# Tuning a nanobody against a Dabb family protein

The surface this nanobody covers is a helical stretch of the target, together with neighboring β-strands and a loop, and it mixes greasy side chains with charged ones. The target is a Dabb family protein from the Bacteroidota/Chlorobiota group, possibly just one domain of it. All structures and outcomes here come from computation, with nothing measured at the bench.

Target sequence: MGFSFLKQPLMLRHIVLFKFSDSSDKDEVAAHLKNLLDNLLDKIPELKGMEVGLNISTRPSAFDIVLTADFDDENGLNAYRVHPEHKKVLDYLEGKTEKSAVVDYFI

Starting nanobody: EVQLVESGGGLVQAGGSLRLFCAASGFIFSNTDAAWLRQAPGKRREWVALIFTDGNTYYADSVKDRFTISRDNAKNTVSLQMNSLKPEDTAIYFCARFEDDIFQLWGQGTQVTVSS

Co-folded model of the target and the binder:
């Protein structure tokens, strides 16, 4: 409660982009993946924030979806990556991605 | 050219052991997280073991305490020691990089068949 403008603990921000394979229905895959990822926030204690954006750009360089996930540290990120609920997302994505990119940084 | 090649599969009796190998070419395997996955007939591919670049390992419940994943950085390989094999372990086994929260760069797989 109240205003806090002093030092706050660093958070680890984990950003991943996916481009789906052309054999997939990209709109349906993106929407379903967003739903799966959004539902993780209530299931994985180490996951402190999750925002999933669906691409609207038609540029050749555009990816199809972005997730922005926040953790207290790398231990939290690693716990998320191996969590049984996250495994369900991995199972869904198998065979559906053409490429990905990642940026991790402290905020 | 970047690729992964699995080997070491075969036919083994239940209760037996087998060791699988995954050789990487075109990149340094120790710089990436790695996984073994398997696909039984008529089932989805599932991961069974993970090894992170820091050496930490993780296992699916179905293989915990029976399978061991390890690295050999000098040979640029990842291996899977499988003990106390059961008929349910029959599958094609694949190795993969675990990068960007997804599994990437699959080998052709190696067949493991466990007979009663």
């Amino acid at each position: 409660m109240g205003f806090s403008f002093l030092k706050q603990p660093l958070m680890l921000r984990h950003i991943v982009l996916f481009k789906f394979s052309d054999s997939s229905d990209k709109d349906e895959v993106a929407a379903h993946l967003k739903n799966l990822l959004d539902n993780l926030l209530d299931k994985i204690p180490e996951l402190k924030g999750m925002e999933v954006g669906l691409n609207i750009s038609t540029r050749p360089s555009a990816f199809d979806i972005v997730l922005t996930a926040d953790f207290d540290d790398e231990n939290g990120l690693n716990a998320y990556r191996v969590h049984p609920e996250h495994k369900k997302v991995l199972d869904y994505l198998e065979g559906k991605t053409e490429k990905s990119a990642v940026v991790d940084y402290f905020i | 050219e970047v690729q992964l090649v699995e080997s070491g599969g075969g036919l083994v009796q239940a209760g037996g052991s087998l060791r699988l190998f995954c050789a990487a070419s075109g990149f340094i395997f120790s710089n990436t997280d790695a996984a073994w996955l398997r696909q039984a007939p008529g089932k989805r591919r599932e991961w069974v073991a993970l090894i992170f670049t820091d050496g930490n390992t993780y296992y699916a419940d179905s293989v915990k305490d029976r399978f061991t994943i390890s690295r050999d950085n000098a040979k640029n390989t990842v291996s899977l020691q499988m003990n106390s094999l059961k008929p349910e372990d029959t599958a094609i086994y694949f190795c993969a990089r675990f990068e960007d929260d997804i599994f990437q760069l699959w080998g052709q797989g190696t067949q493991v068949t466990v007979s009663s």

Numbering runs sequentially along each chain, without an antibody scheme. Substitutions are always in the nanobody, and each mutant is built on and compared with the baseline, meaning the best design so far.

## Mutant 1: N56S/D100G

N56S/D100G is predicted to be harmless, with no real gain either, so the baseline stays. Nanobody position 56 in CDR2 has no lasting target contact as Asn or Ser. In CDR3, Asp100 hydrogen-bonds to target Ser100 and rests against it and Val102, whereas glycine offers only a backbone hydrogen bond to that serine.

Elsewhere, nanobody Glu46 gains a salt bridge to target Lys87, while nanobody Asp101 stops packing against target His14 and nanobody Gln104 loses its hydrogen bond to target Ser100. These shifts may roughly cancel.

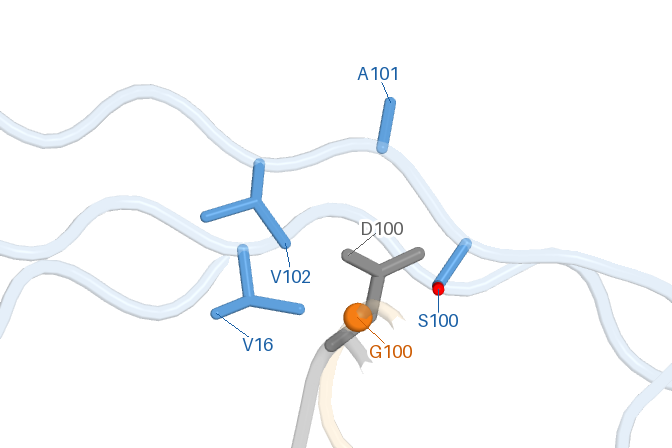
D100G near target Val16, Ser100 and Val102, with the old side chain gray, the new one orange and target residues blue. In every panel, a dashed line is a polar contact in that particular model; only those that persist from model to model count as bonds in the text.

## Mutant 2: D54S/D100G

Pairing D54S with D100G is also predicted to be harmless, and the baseline is unchanged. Nanobody Asp54 in CDR2 only grazes target Asn78, and serine makes no regular contact. Gly100 again bonds through its backbone to target Ser100, and nanobody Gln104 again loses its bond there. The Asp100 side chain looks dispensable, perhaps because the main chain can hold the strand without it.

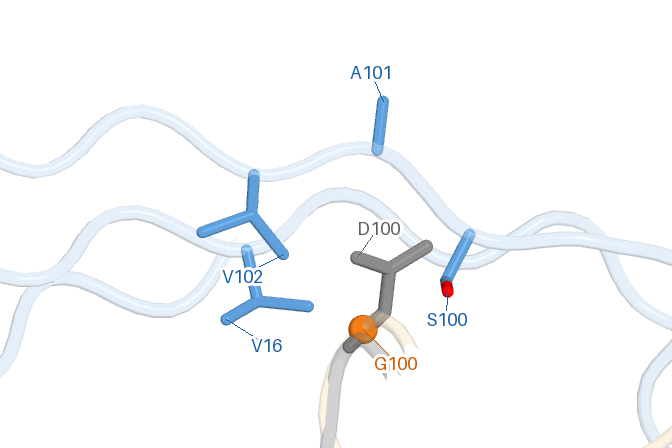
D100G beside target Val16, Ser100, Ala101 and Val102.

## Mutant 3: F29L/D54S/D100G

F29L/D54S/D100G is predicted to be helpful and becomes the baseline. Nanobody Ser54 and Gly100 behave as before, giving up the light touch on target Asn78 and making the backbone bond to target Ser100.

The only difference from mutant 2 is F29L, which points to it as the source of the gain in this background. The contacts don't explain why, since neither Phe nor Leu at this CDR1 position steadily meets the target. An indirect effect on loop shape is possible.

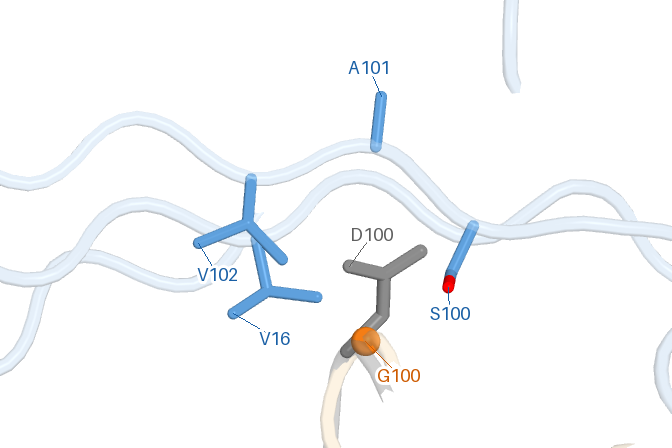
D100G with target Val16, Ser100 and Val102 around it.

## Mutant 4: L50F/N56R/I102H

This combination is predicted to be very harmful, and the nanobody can no longer be placed reliably on the target. In the baseline, its CDR2 residues Leu50 and Asn56 just brush target Val82 and Asn75, respectively, while Ile102 in CDR3 sits against target Phe18. Polar histidine may suit that greasy spot poorly, though the bulkier CDR2 residues could also be responsible.

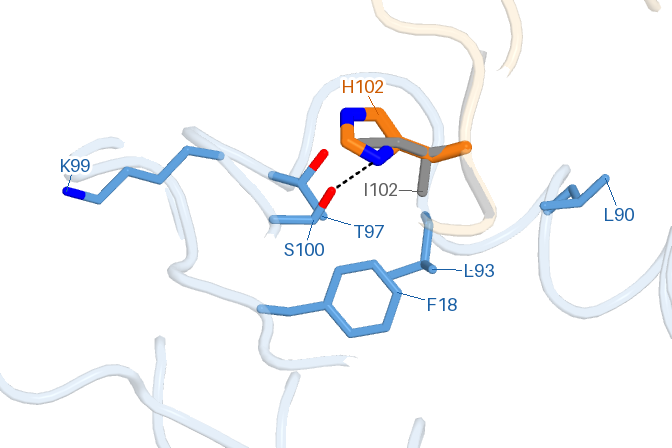
I102H among target Phe18, Leu90, Leu93 and Thr97.

## Mutant 5: F52Y/G100M/F103E

F52Y/G100M/F103E is expected to do serious harm, leaving no trustworthy model of the complex. Baseline Phe52 leans on target Asn78, Gly100 bonds to target Ser100, and Phe103 covers target Leu90. Putting a carboxylate against a leucine is the obvious chemical mismatch, but methionine might also crowd the strand.

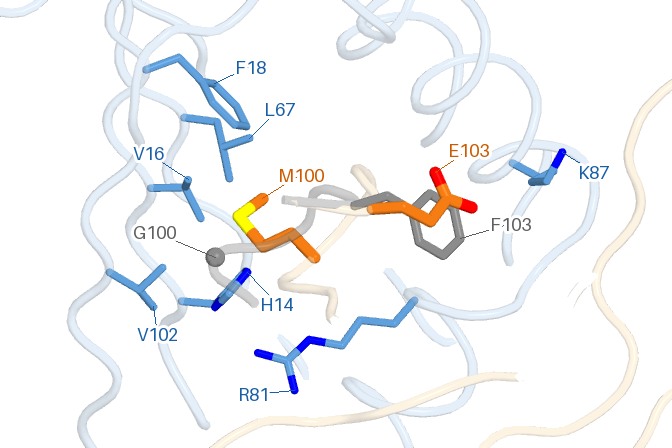
G100M and F103E, laid onto the earlier design's pose, near target His14, Val16, Arg81 and Lys87.

## Mutant 6: F52W/Y58F

Although both CDR2 positions stay aromatic, F52W/Y58F is predicted to be strongly harmful. Nanobody Phe52 lies against target Asn78, whereas tryptophan contacts target Arg81 and Val82 instead. Position 58 keeps its contact with Val82 after losing the hydroxyl. The larger ring may fit less well beside the helix, but the contacts don't account for so big a drop.

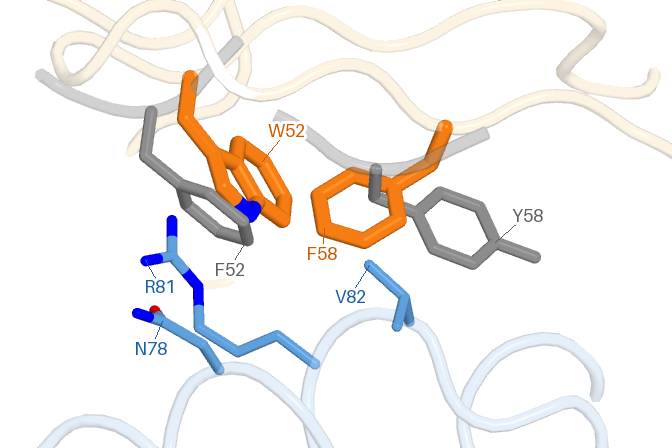
F52W and Y58F next to target Asn78, Arg81 and Val82.

## Mutant 7: G100L/Q104H

The prediction for G100L/Q104H is severe harm, with the binding mode left uncertain. Nanobody Gln104 has only a faint contact with target Ser100 in this baseline, while Gly100 supplies the backbone bond. Since both Asp and Gly can work at position 100, leucine may be too bulky or too greasy there. The histidine's share is unknown.

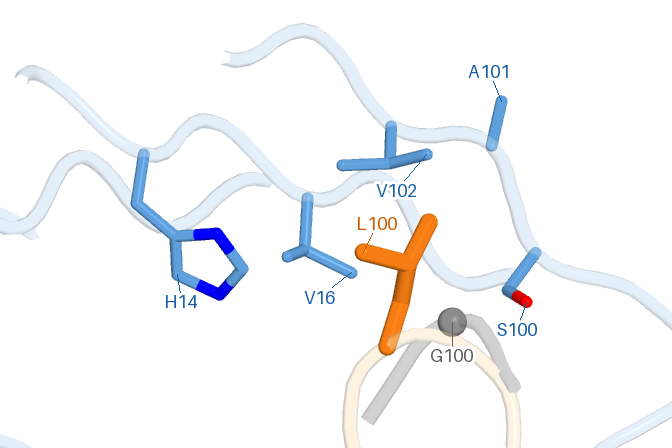
G100L near target His14, Val16, Ser100 and Val102.

## Mutant 8: D101G/F103H

D101G/F103H comes out as very harmful in the prediction, and no dependable placement emerges. Baseline Asp101 in CDR3 nestles against target His14, hydrogen-bonds to it and forms a salt bridge with target Arg81. Glycine has no side chain for any of that. Histidine also replaces the nonpolar Phe103 ring over target Leu90, so either loss could matter.

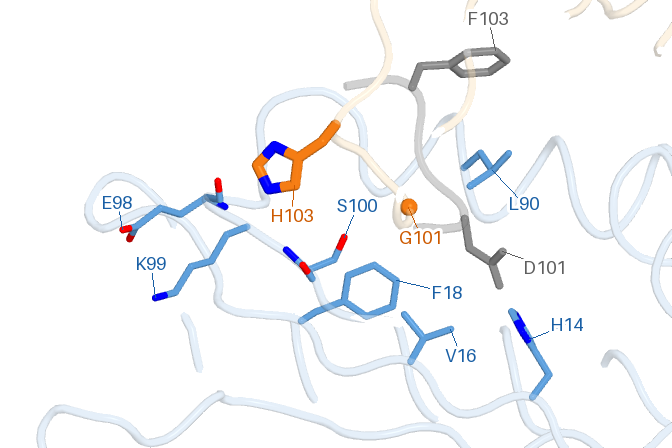
D101G and F103H with target His14, Val16, Phe18 and Leu90.

## Mutant 9: Y58D/I102T

Substantial harm is predicted for Y58D/I102T, whose position on the target is unresolved. Nanobody Tyr58 normally covers target Val82, and Ile102 meets target Phe18. Both substitutions put something smaller and more polar opposite a hydrophobic residue, which probably leaves it less well shielded from water.

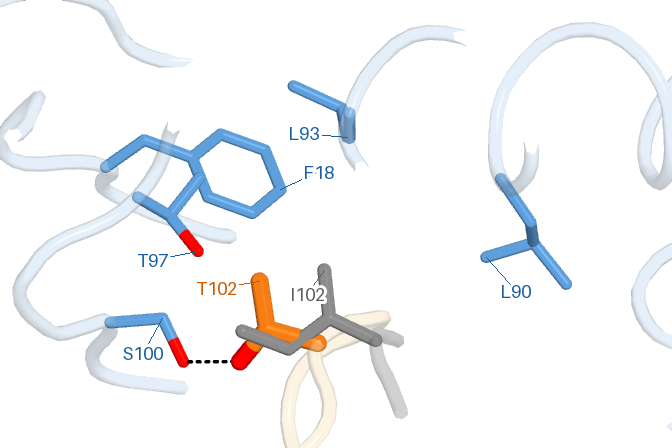
I102T facing target Phe18, Leu90, Leu93 and Thr97.

## Mutant 10: F98E/I102L

F98E/I102L is predicted to be highly harmful and gives no credible docking. Baseline Phe98 in CDR3 lies across target Arg81 and Leu90. Glutamate could in principle pair with the arginine, but it cannot replace a ring's broad nonpolar face. Leucine keeps position 102 greasy for target Phe18, though with different branching, and its own effect can't be separated.

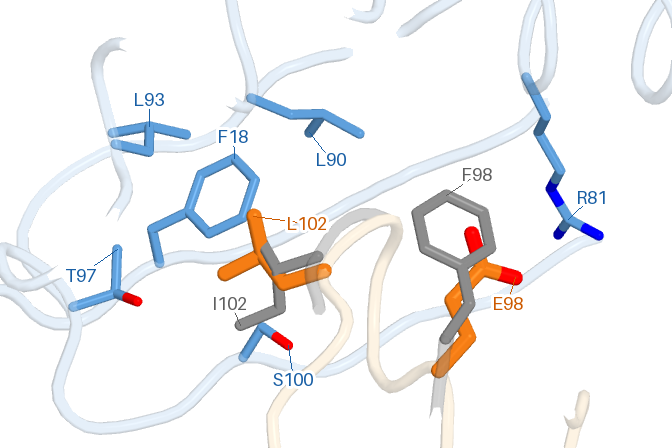
F98E and I102L near target Phe18, Arg81 and Leu90.

## Mutant 11: Y58V/I102S/F103W

These substitutions are predicted to be very harmful together. Nanobody Val58 only skims target Val82 and Lys87, where tyrosine rested firmly on Val82. Ser102 loses the isoleucine's contact with target Phe18 and merely brushes target Thr97 and Ser100. Trp103 lies against target Glu94 instead of Leu90. Hydrophobic contact thins out at every changed site, which plausibly explains the drop.

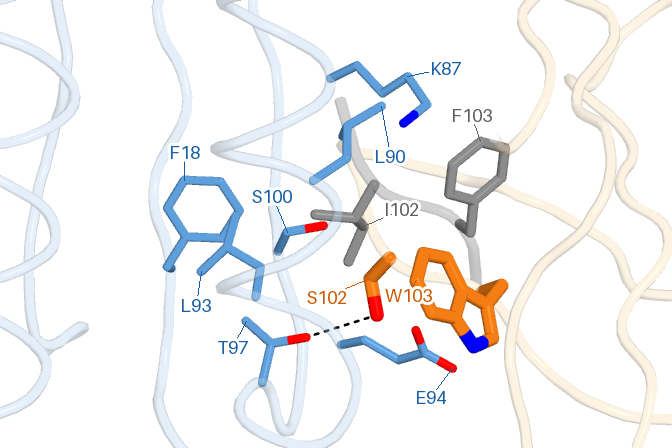
I102S and F103W among target Phe18, Leu90, Glu94 and Thr97.

## Mutant 12: D101S/F103Y

For D101S/F103Y the predicted harm is large, and the modelled arrangement is unreliable. Serine can hydrogen-bond, but it is shorter than the nanobody's Asp101 and has no charge for target Arg81. Tyrosine keeps the ring that Phe103 sets against target Leu90, while adding a hydroxyl that may need room and a partner.

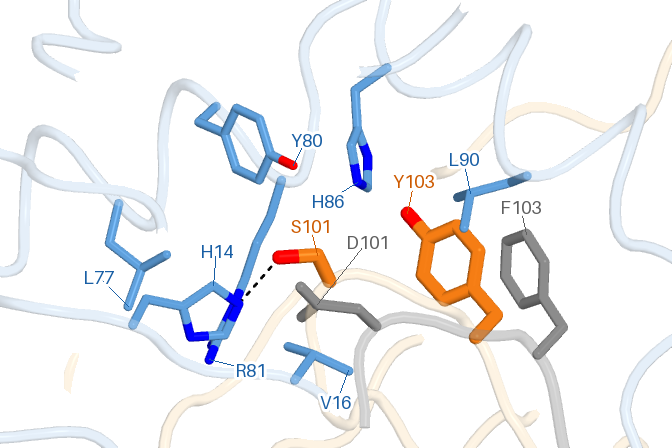
D101S and F103Y near target His14, Tyr80, Arg81 and Leu90.

## Mutant 13: F52Q/G100D/D101E

F52Q/G100D/D101E is computed to be badly harmful, with no convincing complex. Aspartate at nanobody position 100 is tolerated in the starting design, so suspicion falls more on the other changes. Glutamine removes the ring beside target Asn78. Glutamate keeps the charge at 101, but its extra length may spoil the fit between target His14 and Arg81.

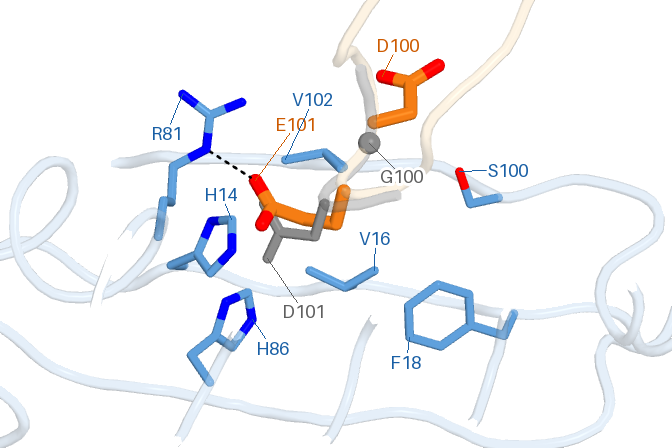
G100D and D101E with target His14, Val16, Arg81 and Ser100.

## Mutant 14: F98L/D101R

This pair is predicted to be very harmful and yields no settled binding mode. Nanobody Arg101 brings positive charge to where aspartate pairs with target Arg81 and bonds to His14, making repulsion a likely factor. Leu98 also offers less flat surface to target Arg81 and Leu90 than phenylalanine does.

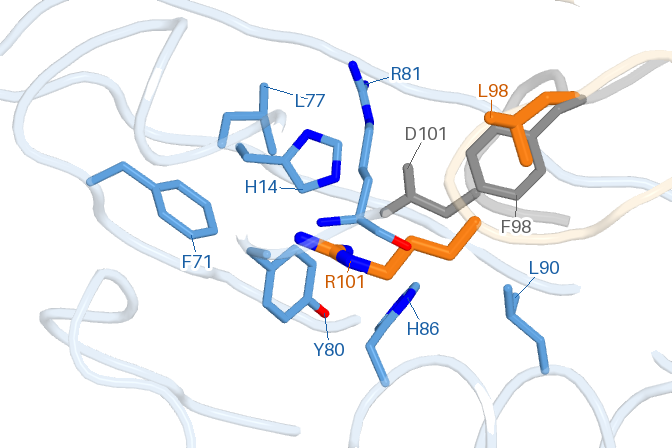
F98L and D101R, laid onto the earlier design's pose, beside target His14, Arg81 and Leu90.

## Mutant 15: D33Y/G100L/D101W

Major harm is predicted for D33Y/G100L/D101W, and its placement is doubtful. Both lost nanobody aspartates sit by target Arg81: Asp33 in CDR1 only lightly in this baseline, and Asp101 through a salt bridge. Large neutral rings cannot supply that charge, and leucine again adds bulk where the Gly100 backbone meets target Ser100.

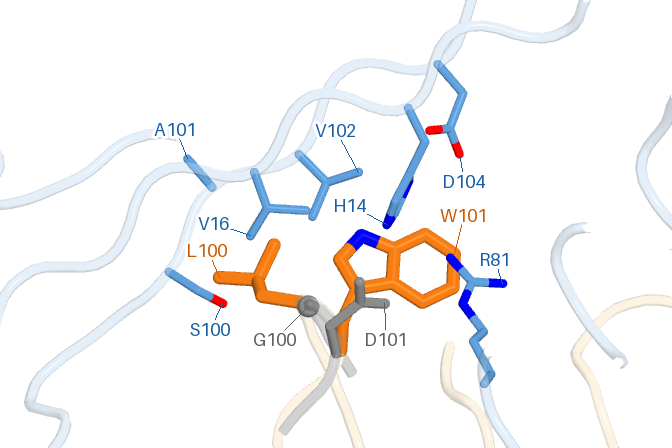
G100L and D101W, laid onto the earlier design's pose, near target His14, Arg81, Ser100 and Val102.

## Mutant 16: F98Y/Q104N

F98Y/Q104N is predicted to be very helpful and takes over as the baseline. Nanobody Tyr98 keeps the phenylalanine's contacts with target Arg81 and Leu90 and adds a hydrogen bond to the Arg81 backbone. Asn104 gives up glutamine's slight touch on target Ser100, and nanobody Asp101 now rests against target Val16.

Keeping the ring while gaining a polar anchor is an attractive explanation, especially as the mutants with Glu or Leu at 98 fare poorly. Still, neither substitution is tested alone, so the credit belongs to the pair.

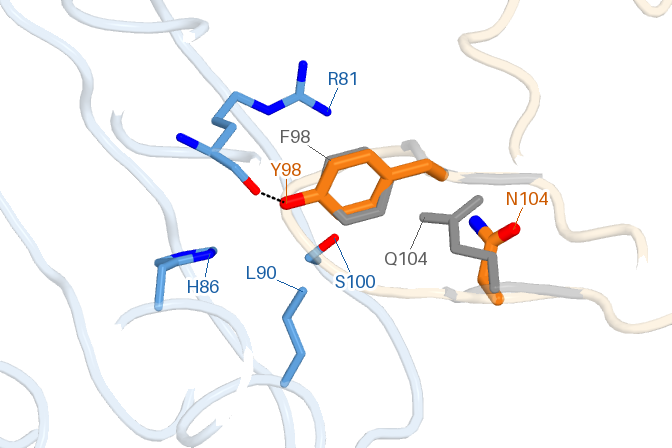
F98Y and Q104N with target Arg81, His86, Leu90 and Ser100.

## Mutant 17: F52Y/G100L/D101Y

On the new baseline, F52Y/G100L/D101Y is predicted to be severely harmful, with no reliable docked structure. Nanobody Asp101 bonds to target His14, touches Val16 and pairs with Arg81, a job that bulky, uncharged tyrosine is unlikely to do. The changes at Phe52, beside target Asn78, and Gly100, beside target Ser100, may add to the damage.

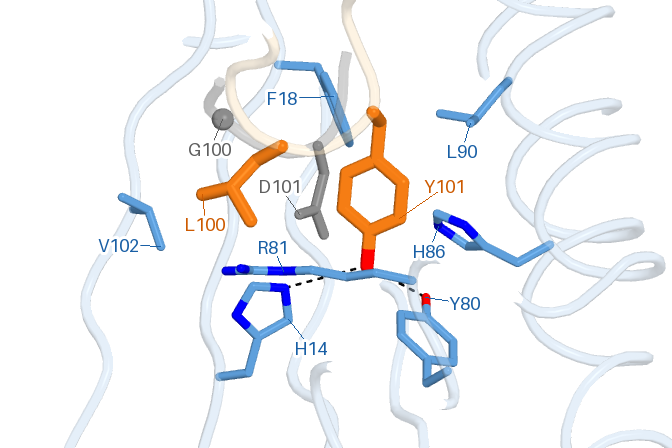
G100L and D101Y near target His14, Phe18, Arg81 and Val102.

## The overall best design

Mutant 16 is the best design, carrying F29L/D54S/F98Y/D100G/Q104N relative to the start. It is predicted to be far better than the starting nanobody, and its interface is modelled with confidence.

Final nanobody: EVQLVESGGGLVQAGGSLRLFCAASGFILSNTDAAWLRQAPGKRREWVALIFTSGNTYYADSVKDRFTISRDNAKNTVSLQMNSLKPEDTAIYFCARYEGDIFNLWGQGTQVTVSS

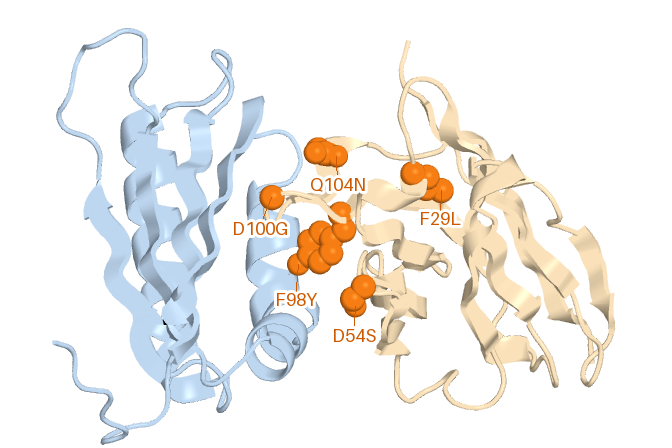
The whole final complex, with the target pale blue, the nanobody pale orange and side chains that differ from the start as orange spheres.

## What this target wants from a binder

The predictions favor an interface built around target Arg81, with nanobody Asp33 and Asp101 forming salt bridges and Tyr98 supplying a ring and a hydrogen bond. Asp101 also engages target His14 and Val16, and every mutant replacing it does much worse, even with glutamate.

Around that center, they favor hydrophobic cover of the right size: nanobody Ile102 on target Phe18 and Thr97, Phe103 on Leu90, Tyr58 on Val82, and Phe52 beside Asn78. Position 100 can be glycine, bonding through its backbone to target Ser100.

The nanobody framework contributes too, although no substitution tests these residues. Arg44 pairs with target Asp91, Arg45 pairs with target Glu94 and makes a backbone bond to Lys87, and Trp47 lies on target Val82 and Lys87 while bonding to the Val82 backbone.

The predictions argue against losing or reversing the charge at nanobody position 101, putting Leu or Met at 100, enlarging the rings at 52 and 103, and facing the target's greasy residues with small polar or charged side chains. These warnings all come from combined substitutions, so they are firmer as a pattern than for any single change.